# Mutating a nanobody against a MoaD/ThiS family protein

The target was a MoaD/ThiS family protein from a Thorarchaeota archaeon.

Target sequence: MTRRGVQLRIRLKTFGTVRRAIGEPMVSFDVDSTATVRDVIGTAIERYGSDLEDILLNKDGSISGNLIVMLNGHDTDLLRGLDTPVQRNDEIAVLPHVQGGGR

Starting nanobody, numbered sequentially along the chain: QVQLVESGGGLVQAGGSLRLSCAASGFTVSNHDMHWYRQAPGKEREWVAAIEAGEGYIHYADSVKGRFTISRDNAKNTVYLQMNSLKPEDTAVYYCNVEIISLSYQITEYWGQGTQVTVSS

Backbone model:
């Protein structure tokens, strides 16, 4: 049972084709205090529609292999993946995989 | 060391135009995403425009579309914001920003000190 009226503000920063689908470099979401990275991504897909979904997700619901999802500078693949909990003012970044510096 | 220096701000009547410049050093502007932000008194800093690394895809906030144009001059290592049809609500300190992504996908943001734009009615 979550506390009524308790929301976490989460920032989502995006790049490349994901940024083009959203139209802004960074957007904010208010999510439940028990939310995960998956919940934030789901909320973004609800707001921006199937074009964003098709860029972010494979058919099986996993993140596209062309993307890396970071939470506060930590690769979520090294955490609990998309099931990683978020906290107030966390920043999720969705980046294309790069081969060199200075991209 | 990364530096961003904004210039070109000033006082202008509503309907007027200004061109802001962001002179960059310590990195090549075409290799990184570059942004303009603004902050009006008593408000949160808000994003205005972006030009992406490489091909230079361009994005604008809805409030400035059709009035503002971001551009880049690679020879001068400078990003511009051409502001036309200015309104009093465009009054703000305008900041240049660069996002540098490391090999480990760390995002570091650098900011200029800002340039004041004041639009009188």
């Amino acid at each position: 049972m979550t506390r009524r009226g308790v929301q976490l503000r989460i920032r989502l920063k995006t790049f490349g084709t994901v940024r083009r689908a959203i139209g802004e470099p960074m957007v904010s979401f208010d999510v439940d205090s028990t939310a995960t990275v998956r919940d934030v991504i789901g909320t973004a897909i609800e707001r921006y529609g199937s074009d964003l979904e098709d860029i972010l997700l494979n058919k099986d619901g996993s993140i596209s292999g062309n993307l890396i999802v970071m939470l506060n500078g930590h690769d979520t693949d090294l955490l609990r993946g998309l099931d990683t909990p978020v906290q107030r003012n966390d920043e999720i970044a969705v980046l294309p995989h790069v081969q060199g510096g200075g991209r | 060391q990364v530096q961003l220096v904004e210039s070109g701000g000033g006082l202008v009547q509503a309907g007027g135009s200004l061109r802001l410049s962001c002179a960059a050093s310590g990195f090549t502007v075409s290799n990184h995403d570059m942004h303009w932000y603004r902050q009006a008194p008593g408000k949160e800093r808000e994003w205005v425009a972006a030009i992406e690394a490489g091909e230079g895809y361009i994005h604008y906030a809805d409030s400035v579309k059709g009035r503002f144009t971001i551009s880049r001059d690679n020879a001068k290592n400078t990003v511009y914001l051409q502001m036309n049809s200015l309104k009093p609500e465009d009054t703000a300190v305008y900041y240049c920003n660069v996002e540098i992504i490391s090999l480990s996908y760390q995002i570091t943001e650098y900011w200029g000190q800002g340039t004041q734009v004041t639009v009188s009615s």

All structures and binding effects here were computed, and would need experiments to confirm them.

## Candidate 1: D33→E

The D33→E mutant was predicted to bind far less avidly than the starting design, our first template. In CDR1, D33 had formed a salt bridge with target R19, but the mutant could not be placed reliably. Glutamate keeps the charge and adds one methylene, so the site may have little room for a longer side chain.

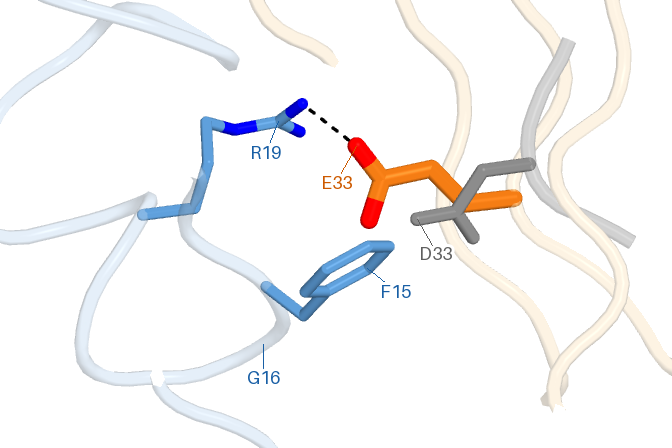
D33→E near target F15, G16 and R19, with the old side chain gray, the new one orange and target residues blue. These views use one predicted model apiece and draw its polar contacts as dashes; a bond that most other predictions lack is treated as absent in the text.

## Candidate 2: N31→Q and H35→Q

N31→Q with H35→Q left the predicted hold on the target tighter. In CDR1, position 31 made no lasting contact either way, while Q35 only grazed target R19 and P25, where H35 had rested against P25. Elsewhere, binder H59 gained contact with target G23, and binder I107 with target K13. A small resettling may have helped, though neither mutation could be credited alone. This candidate became the template.

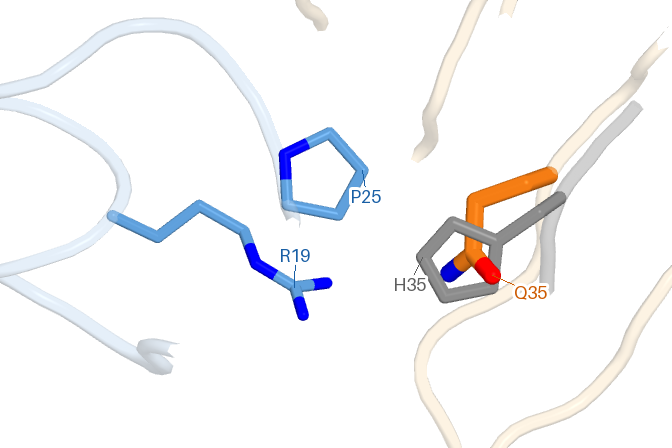
H35→Q beside target R19 and P25.

## Candidate 3: Y57→L and Y105→N

The expected effect of Y57→L with Y105→N on affinity was severely detrimental. Y57 in CDR2 had lain against target R20. Y105 in CDR3 had covered target I68, M70, H97 and V98, and hydrogen-bonded to the V98 backbone. With both rings gone, no dependable binding mode emerged; small, polar asparagine seemed a poor match for that largely hydrophobic patch.

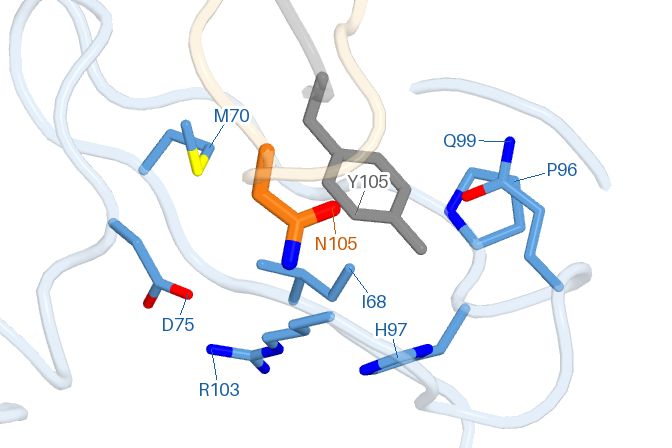
Y105→N near target I68, M70 and H97.

## Candidate 4: D33→N and I101→H

D33→N with I101→H merited a look because it greatly impaired predicted binding. The first mutation removed the charge that paired with target R19. The second put a polar ring in CDR3 where isoleucine had met target F15 and L95. Either could have been responsible, and the position of the mutant on the target was uncertain.

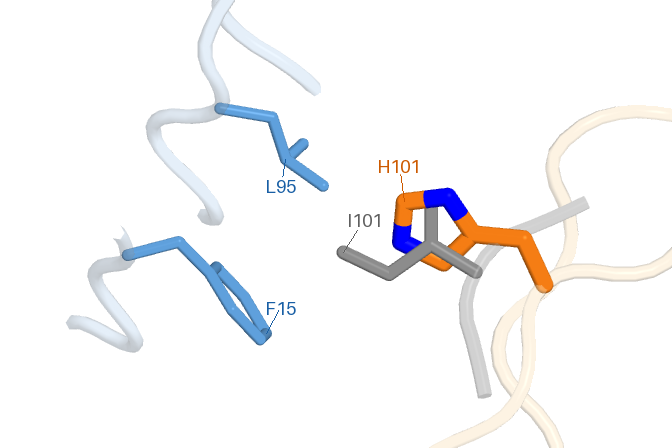
I101→H near target F15 and L95, with the variant laid onto the earlier design's pose.

## Candidate 5: I101→Y

Carrying I101→Y, the binder was strongly impaired in modelled binding. Tyrosine kept the contact with target L95 but lost F15. Binder E99 gained packing against target K13 but lost its salt bridge to R19, and binder E52 and H59 lost packing against target R20 and G23, respectively. The bulky ring probably fitted poorly where a compact, branched side chain had sat.

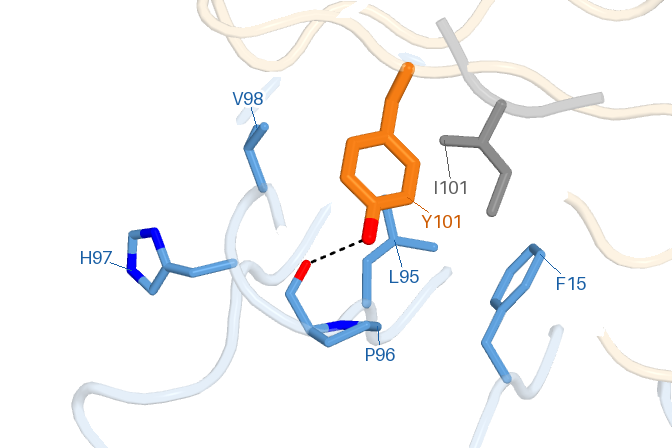
I101→Y near target F15, L95 and P96.

## Candidate 6: Y57→F and I107→P

Taken together, Y57→F and I107→P appeared to disfavor predicted binding heavily, and gave no trustworthy complex. Phenylalanine retained the ring that had met target R20, dropping only the hydroxyl. Proline replaced a CDR3 residue touching target K13, F15 and L95. Because proline also constrains the backbone, it was the likelier culprit, though it was not tested separately.

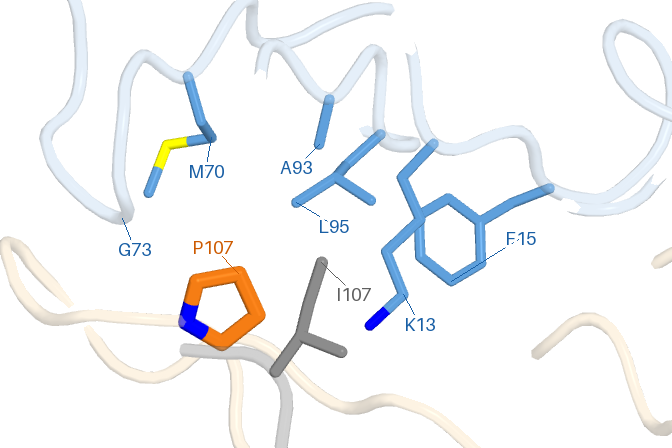
I107→P near target K13, F15 and L95.

## Candidate 7: E99→M and Y105→T

The E99→M, Y105→T mutant was expected to bind much less avidly than the template. E99 in CDR3 had paired with target K13 and R19 while leaning on F15. Methionine cannot form those salt bridges, and threonine offers little of tyrosine's surface to target I68 and M70. Both losses may have contributed; the new contacts could not be established.

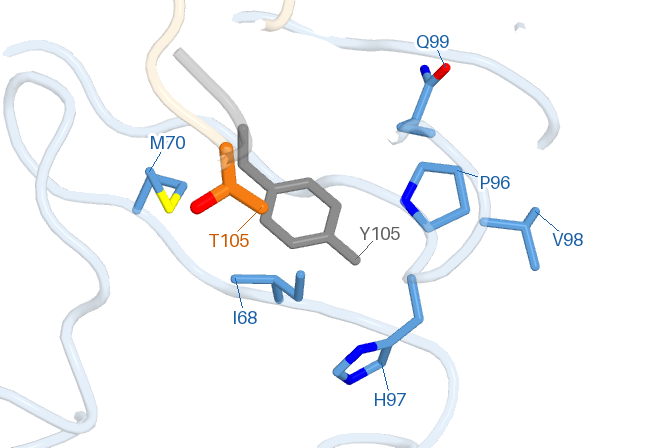
Y105→T near target I68, M70 and V98.

## Candidate 8: L103→R and Y105→G

L103→R with Y105→G left the computed hold on the target far looser, with no well-defined docking. L103 in CDR3 had made no persistent contact, so arginine displaced none. Glycine, however, removed the whole side chain that had covered target I68 and M70, and may have made the loop more flexible.

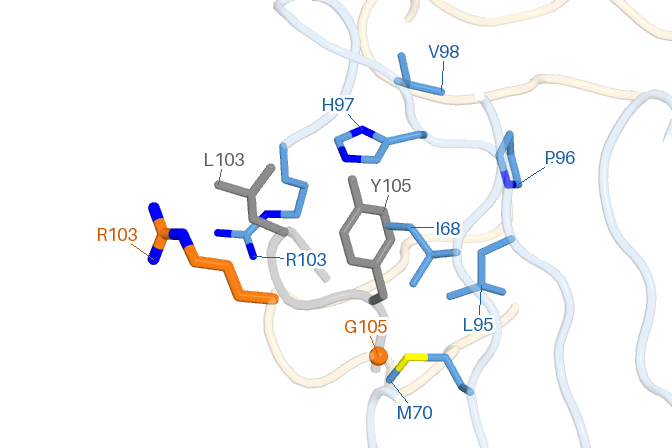
Binder L103→R and Y105→G near target I68, M70 and L95.

## Candidate 9: Y57→L and Y105→V

The predicted effect of Y57→L with Y105→V on affinity was sharply detrimental, and the binder's placement was unresolved. Valine is hydrophobic, like target I68 and M70, but has much less reach than tyrosine. Hydrophobicity alone may have been insufficient, although losing the Y57 ring against target R20 confounded that reading.

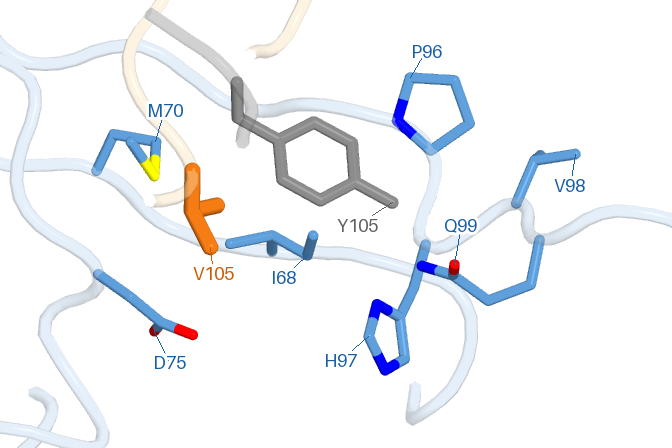
Y105→V near target I68, M70 and H97.

## Candidate 10: H59→D and E109→S

H59→D with E109→S merited a look because it improved predicted binding. H59 in CDR2 had touched target R19, R20 and G23; D59 instead formed a salt bridge with R19. In CDR3, S109 gave up glutamate's salt bridge and only brushed target K13.

Target R19 changed partners, leaving binder D33 and E99 for D59 and E52. Binder E52 lost packing against target R20 but kept that salt bridge, while binder Q35 and W47 gained contact with target P25 and G23, respectively. Gathering acidic CDR2 residues around the two helical arginines plausibly helped, but the mutations were not separated. Both entered the template.

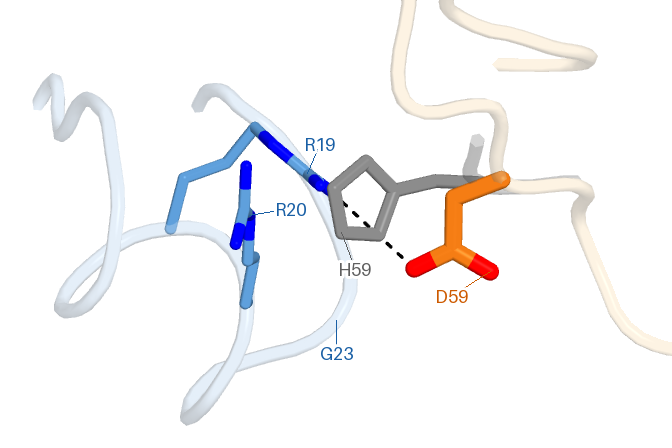
H59→D beside target R19, R20 and G23.

## Candidate 11: E52→D and I107→L

Carrying E52→D and I107→L, the binder was greatly impaired in predicted binding. D52 in CDR2 kept both salt bridges to target R19 and R20. L107 kept target F15 and L95, and added M70 and G73, including a backbone hydrogen bond to G73.

The binder shifted, however. Its D33 reached target F15 and G16, and its A50 reached R19, but binder I101 left target F15 and Y105 left I68 and M70. The new contacts apparently did not compensate for that lost hydrophobic packing.

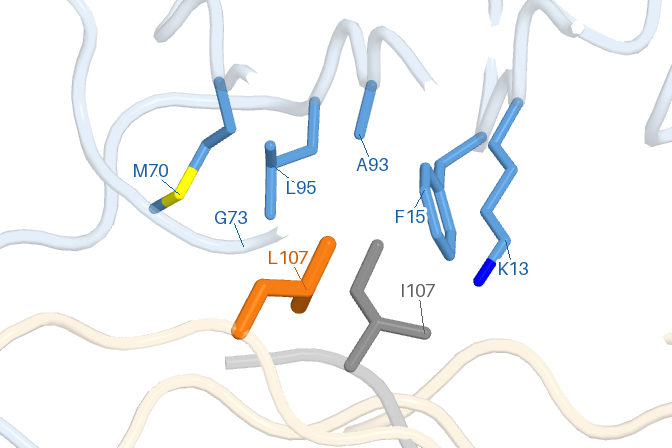
I107→L near target F15, M70, G73 and L95.

## Candidate 12: Y105→Q and Q106→R

As a pair, Y105→Q and Q106→R appeared to disfavor computed binding strongly. In this template, Y105 had covered target I68, M70 and L95 and bonded to the V98 backbone. Its CDR3 neighbor Q106 had rested on target G73 and hydrogen-bonded to its backbone. No credible arrangement was found, perhaps because two adjacent anchors changed at once.

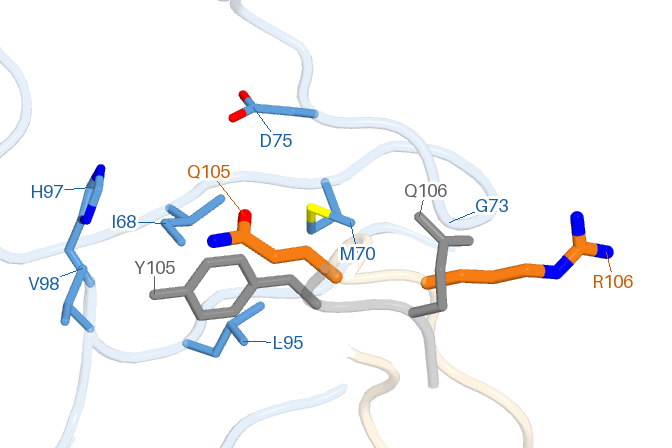
Y105→Q and Q106→R near target I68, M70, G73 and L95.

## Candidate 13: I101→M

The I101→M mutant was predicted to bind far less avidly than the template, and its position on the target remained unclear. Methionine is hydrophobic, but longer and more flexible than isoleucine. Together with the histidine and tyrosine results, this suggested that target F15 and L95 preferred isoleucine's compact, branched shape.

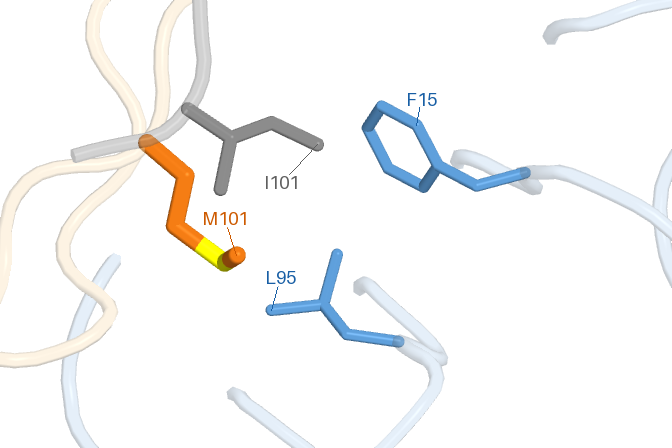
I101→M beside target F15 and L95.

## Candidate 14: Q35→H

Q35→H left the modelled hold on the target tighter. The restored histidine lay against target P25, as glutamine had, and binder framework residue E44 regained a salt bridge with target R9. A flat ring may sit well on proline, but the earlier gain that included H35→Q suggested that any preference depended on the surrounding residues. This candidate became the template.

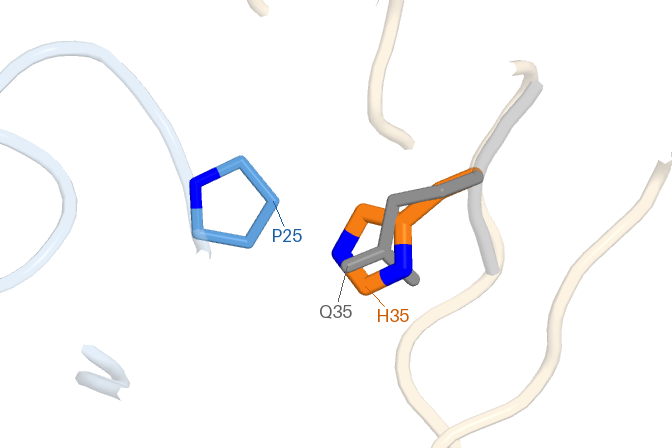
Q35→H beside target P25.

## Candidate 15: D33→Y

The expected effect of D33→Y on affinity was highly detrimental. D33 now only skimmed target F15, whereas tyrosine packed against it. Binder E99 also gained packing on target K13, but the framework lost two contacts: E44 with target R9 and W47 with target G23. As with glutamate, a larger residue here may have disturbed the overall fit.

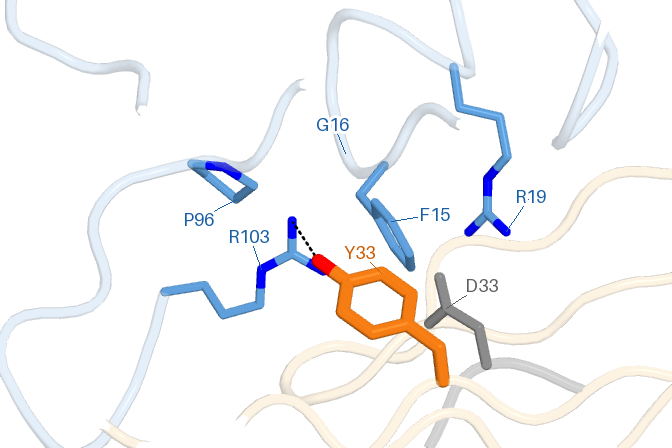
D33→Y near target F15, G16 and R19.

## Candidate 16: I58→T

I58→T merited a look because it left predicted binding about where it was. Neither side chain at this CDR2 position made sustained contact with the target, which probably explained the tolerance. The template kept I58.

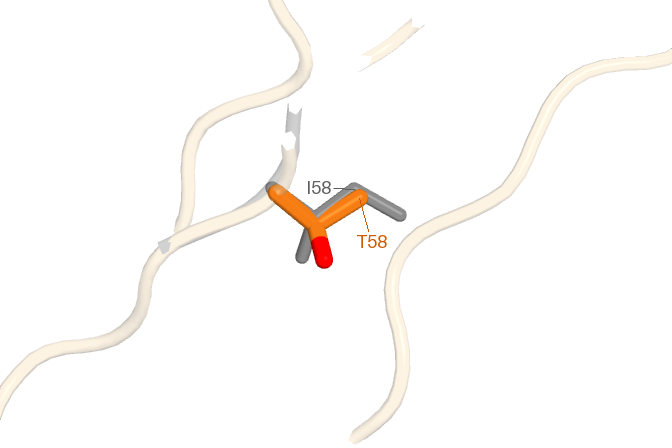
I58→T, with no target residue close enough to be drawn.

## Candidate 17: D59→H and L103→A

Carrying D59→H and L103→A, the binder was much impaired in computed binding. H59 lay against target R19 and R20 without aspartate's salt bridge, and A103 lost leucine's faint contact with target Q99. Target R19 returned to binder D33 and E99, bonded to H35 and lost its pairing with E52. The framework contacts with target R9 and G23 also disappeared. This supported a role for D59 in positioning R19, although L103→A might have contributed.

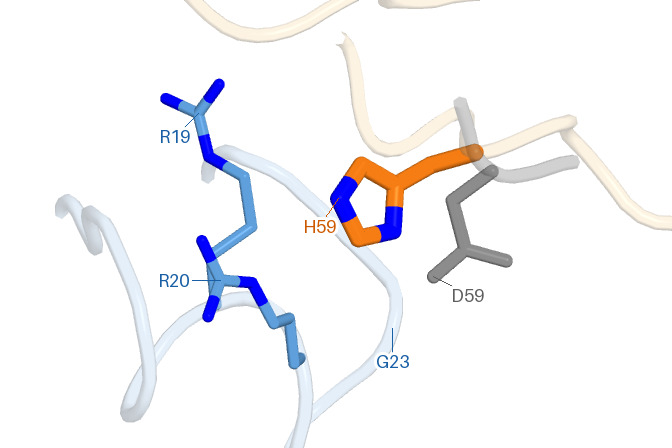
D59→H beside target R19, R20 and G23.

## Candidate 18: Y105→G and Q106→R

Taken together, Y105→G and Q106→R appeared to disfavor predicted binding severely. Where tyrosine had covered target I68, M70 and L95, glycine scarcely reached the last two. R106 found no stable partner, forfeiting glutamine's packing and hydrogen bond at target G73. Either loss could have weakened this end of the interface.

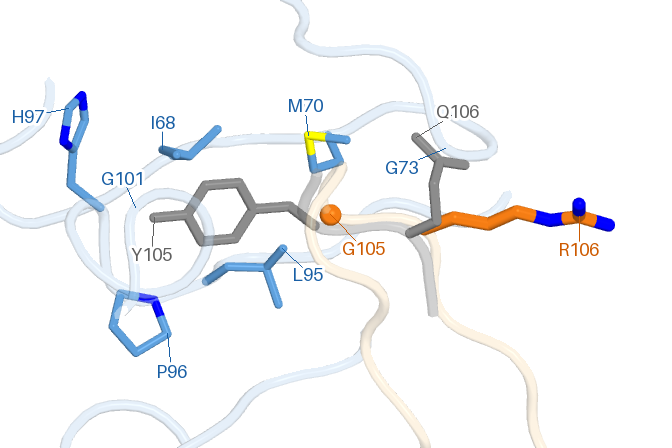
Y105→G and Q106→R near target I68, M70, G73 and L95.

## Candidate 19: Y105→G

The Y105→G mutant was expected to bind far less avidly than the template. Glycine only grazed target M70 and G73, and the binder moved. Its E99 gained packing on target K13, but Q106 lost its hydrogen bond to target G73 and E44 its salt bridge to target R9. Removing tyrosine was thus sufficient for a large predicted loss, suggesting that the ring both covered the hydrophobic patch and steadied the binder.

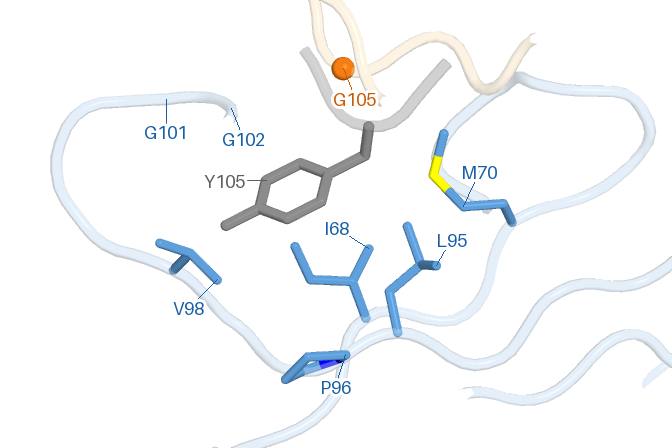
Y105→G near target I68, M70 and L95.

## The resulting design

Candidate 14 was the best overall, with a confidently modelled interface and much better predicted binding than the start. It carried N31→Q, H59→D and E109→S, with position 35 back to histidine.

Final sequence: QVQLVESGGGLVQAGGSLRLSCAASGFTVSQHDMHWYRQAPGKEREWVAAIEAGEGYIDYADSVKGRFTISRDNAKNTVYLQMNSLKPEDTAVYYCNVEIISLSYQITSYWGQGTQVTVSS

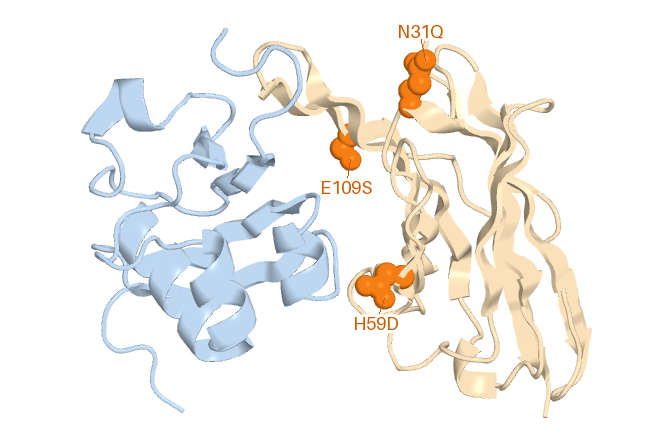
The final complex, with the target pale blue, the binder pale orange and side chains that differ from the start as orange spheres.

## What the target wanted from a binder

The predictions favored hydrophobic CDR3 residues against the target's strands: compact, branched I101 and I107 on F15 and L95, and the large ring of Y105 on I68, M70 and L95. Beside them, the amide of binder Q106 bonded to the target G73 backbone.

The target's basic residues were best met by acids: binder E52 and D59 at R19, E52 at R20, E99 at K13 and E44 at R9. Rings completed the interface, with binder Y57 on target R20, H35 on P25 and W47 along G23 to P25.

The predictions argued most directly against enlarging binder D33, replacing I101 with longer or aromatic residues, and stripping away the Y105 side chain. Evidence for keeping E52, Y57, D59, E99, Q106 and I107 was less direct, since they changed only in pairs. Added local contacts were not favored when they came at the cost of established ones elsewhere.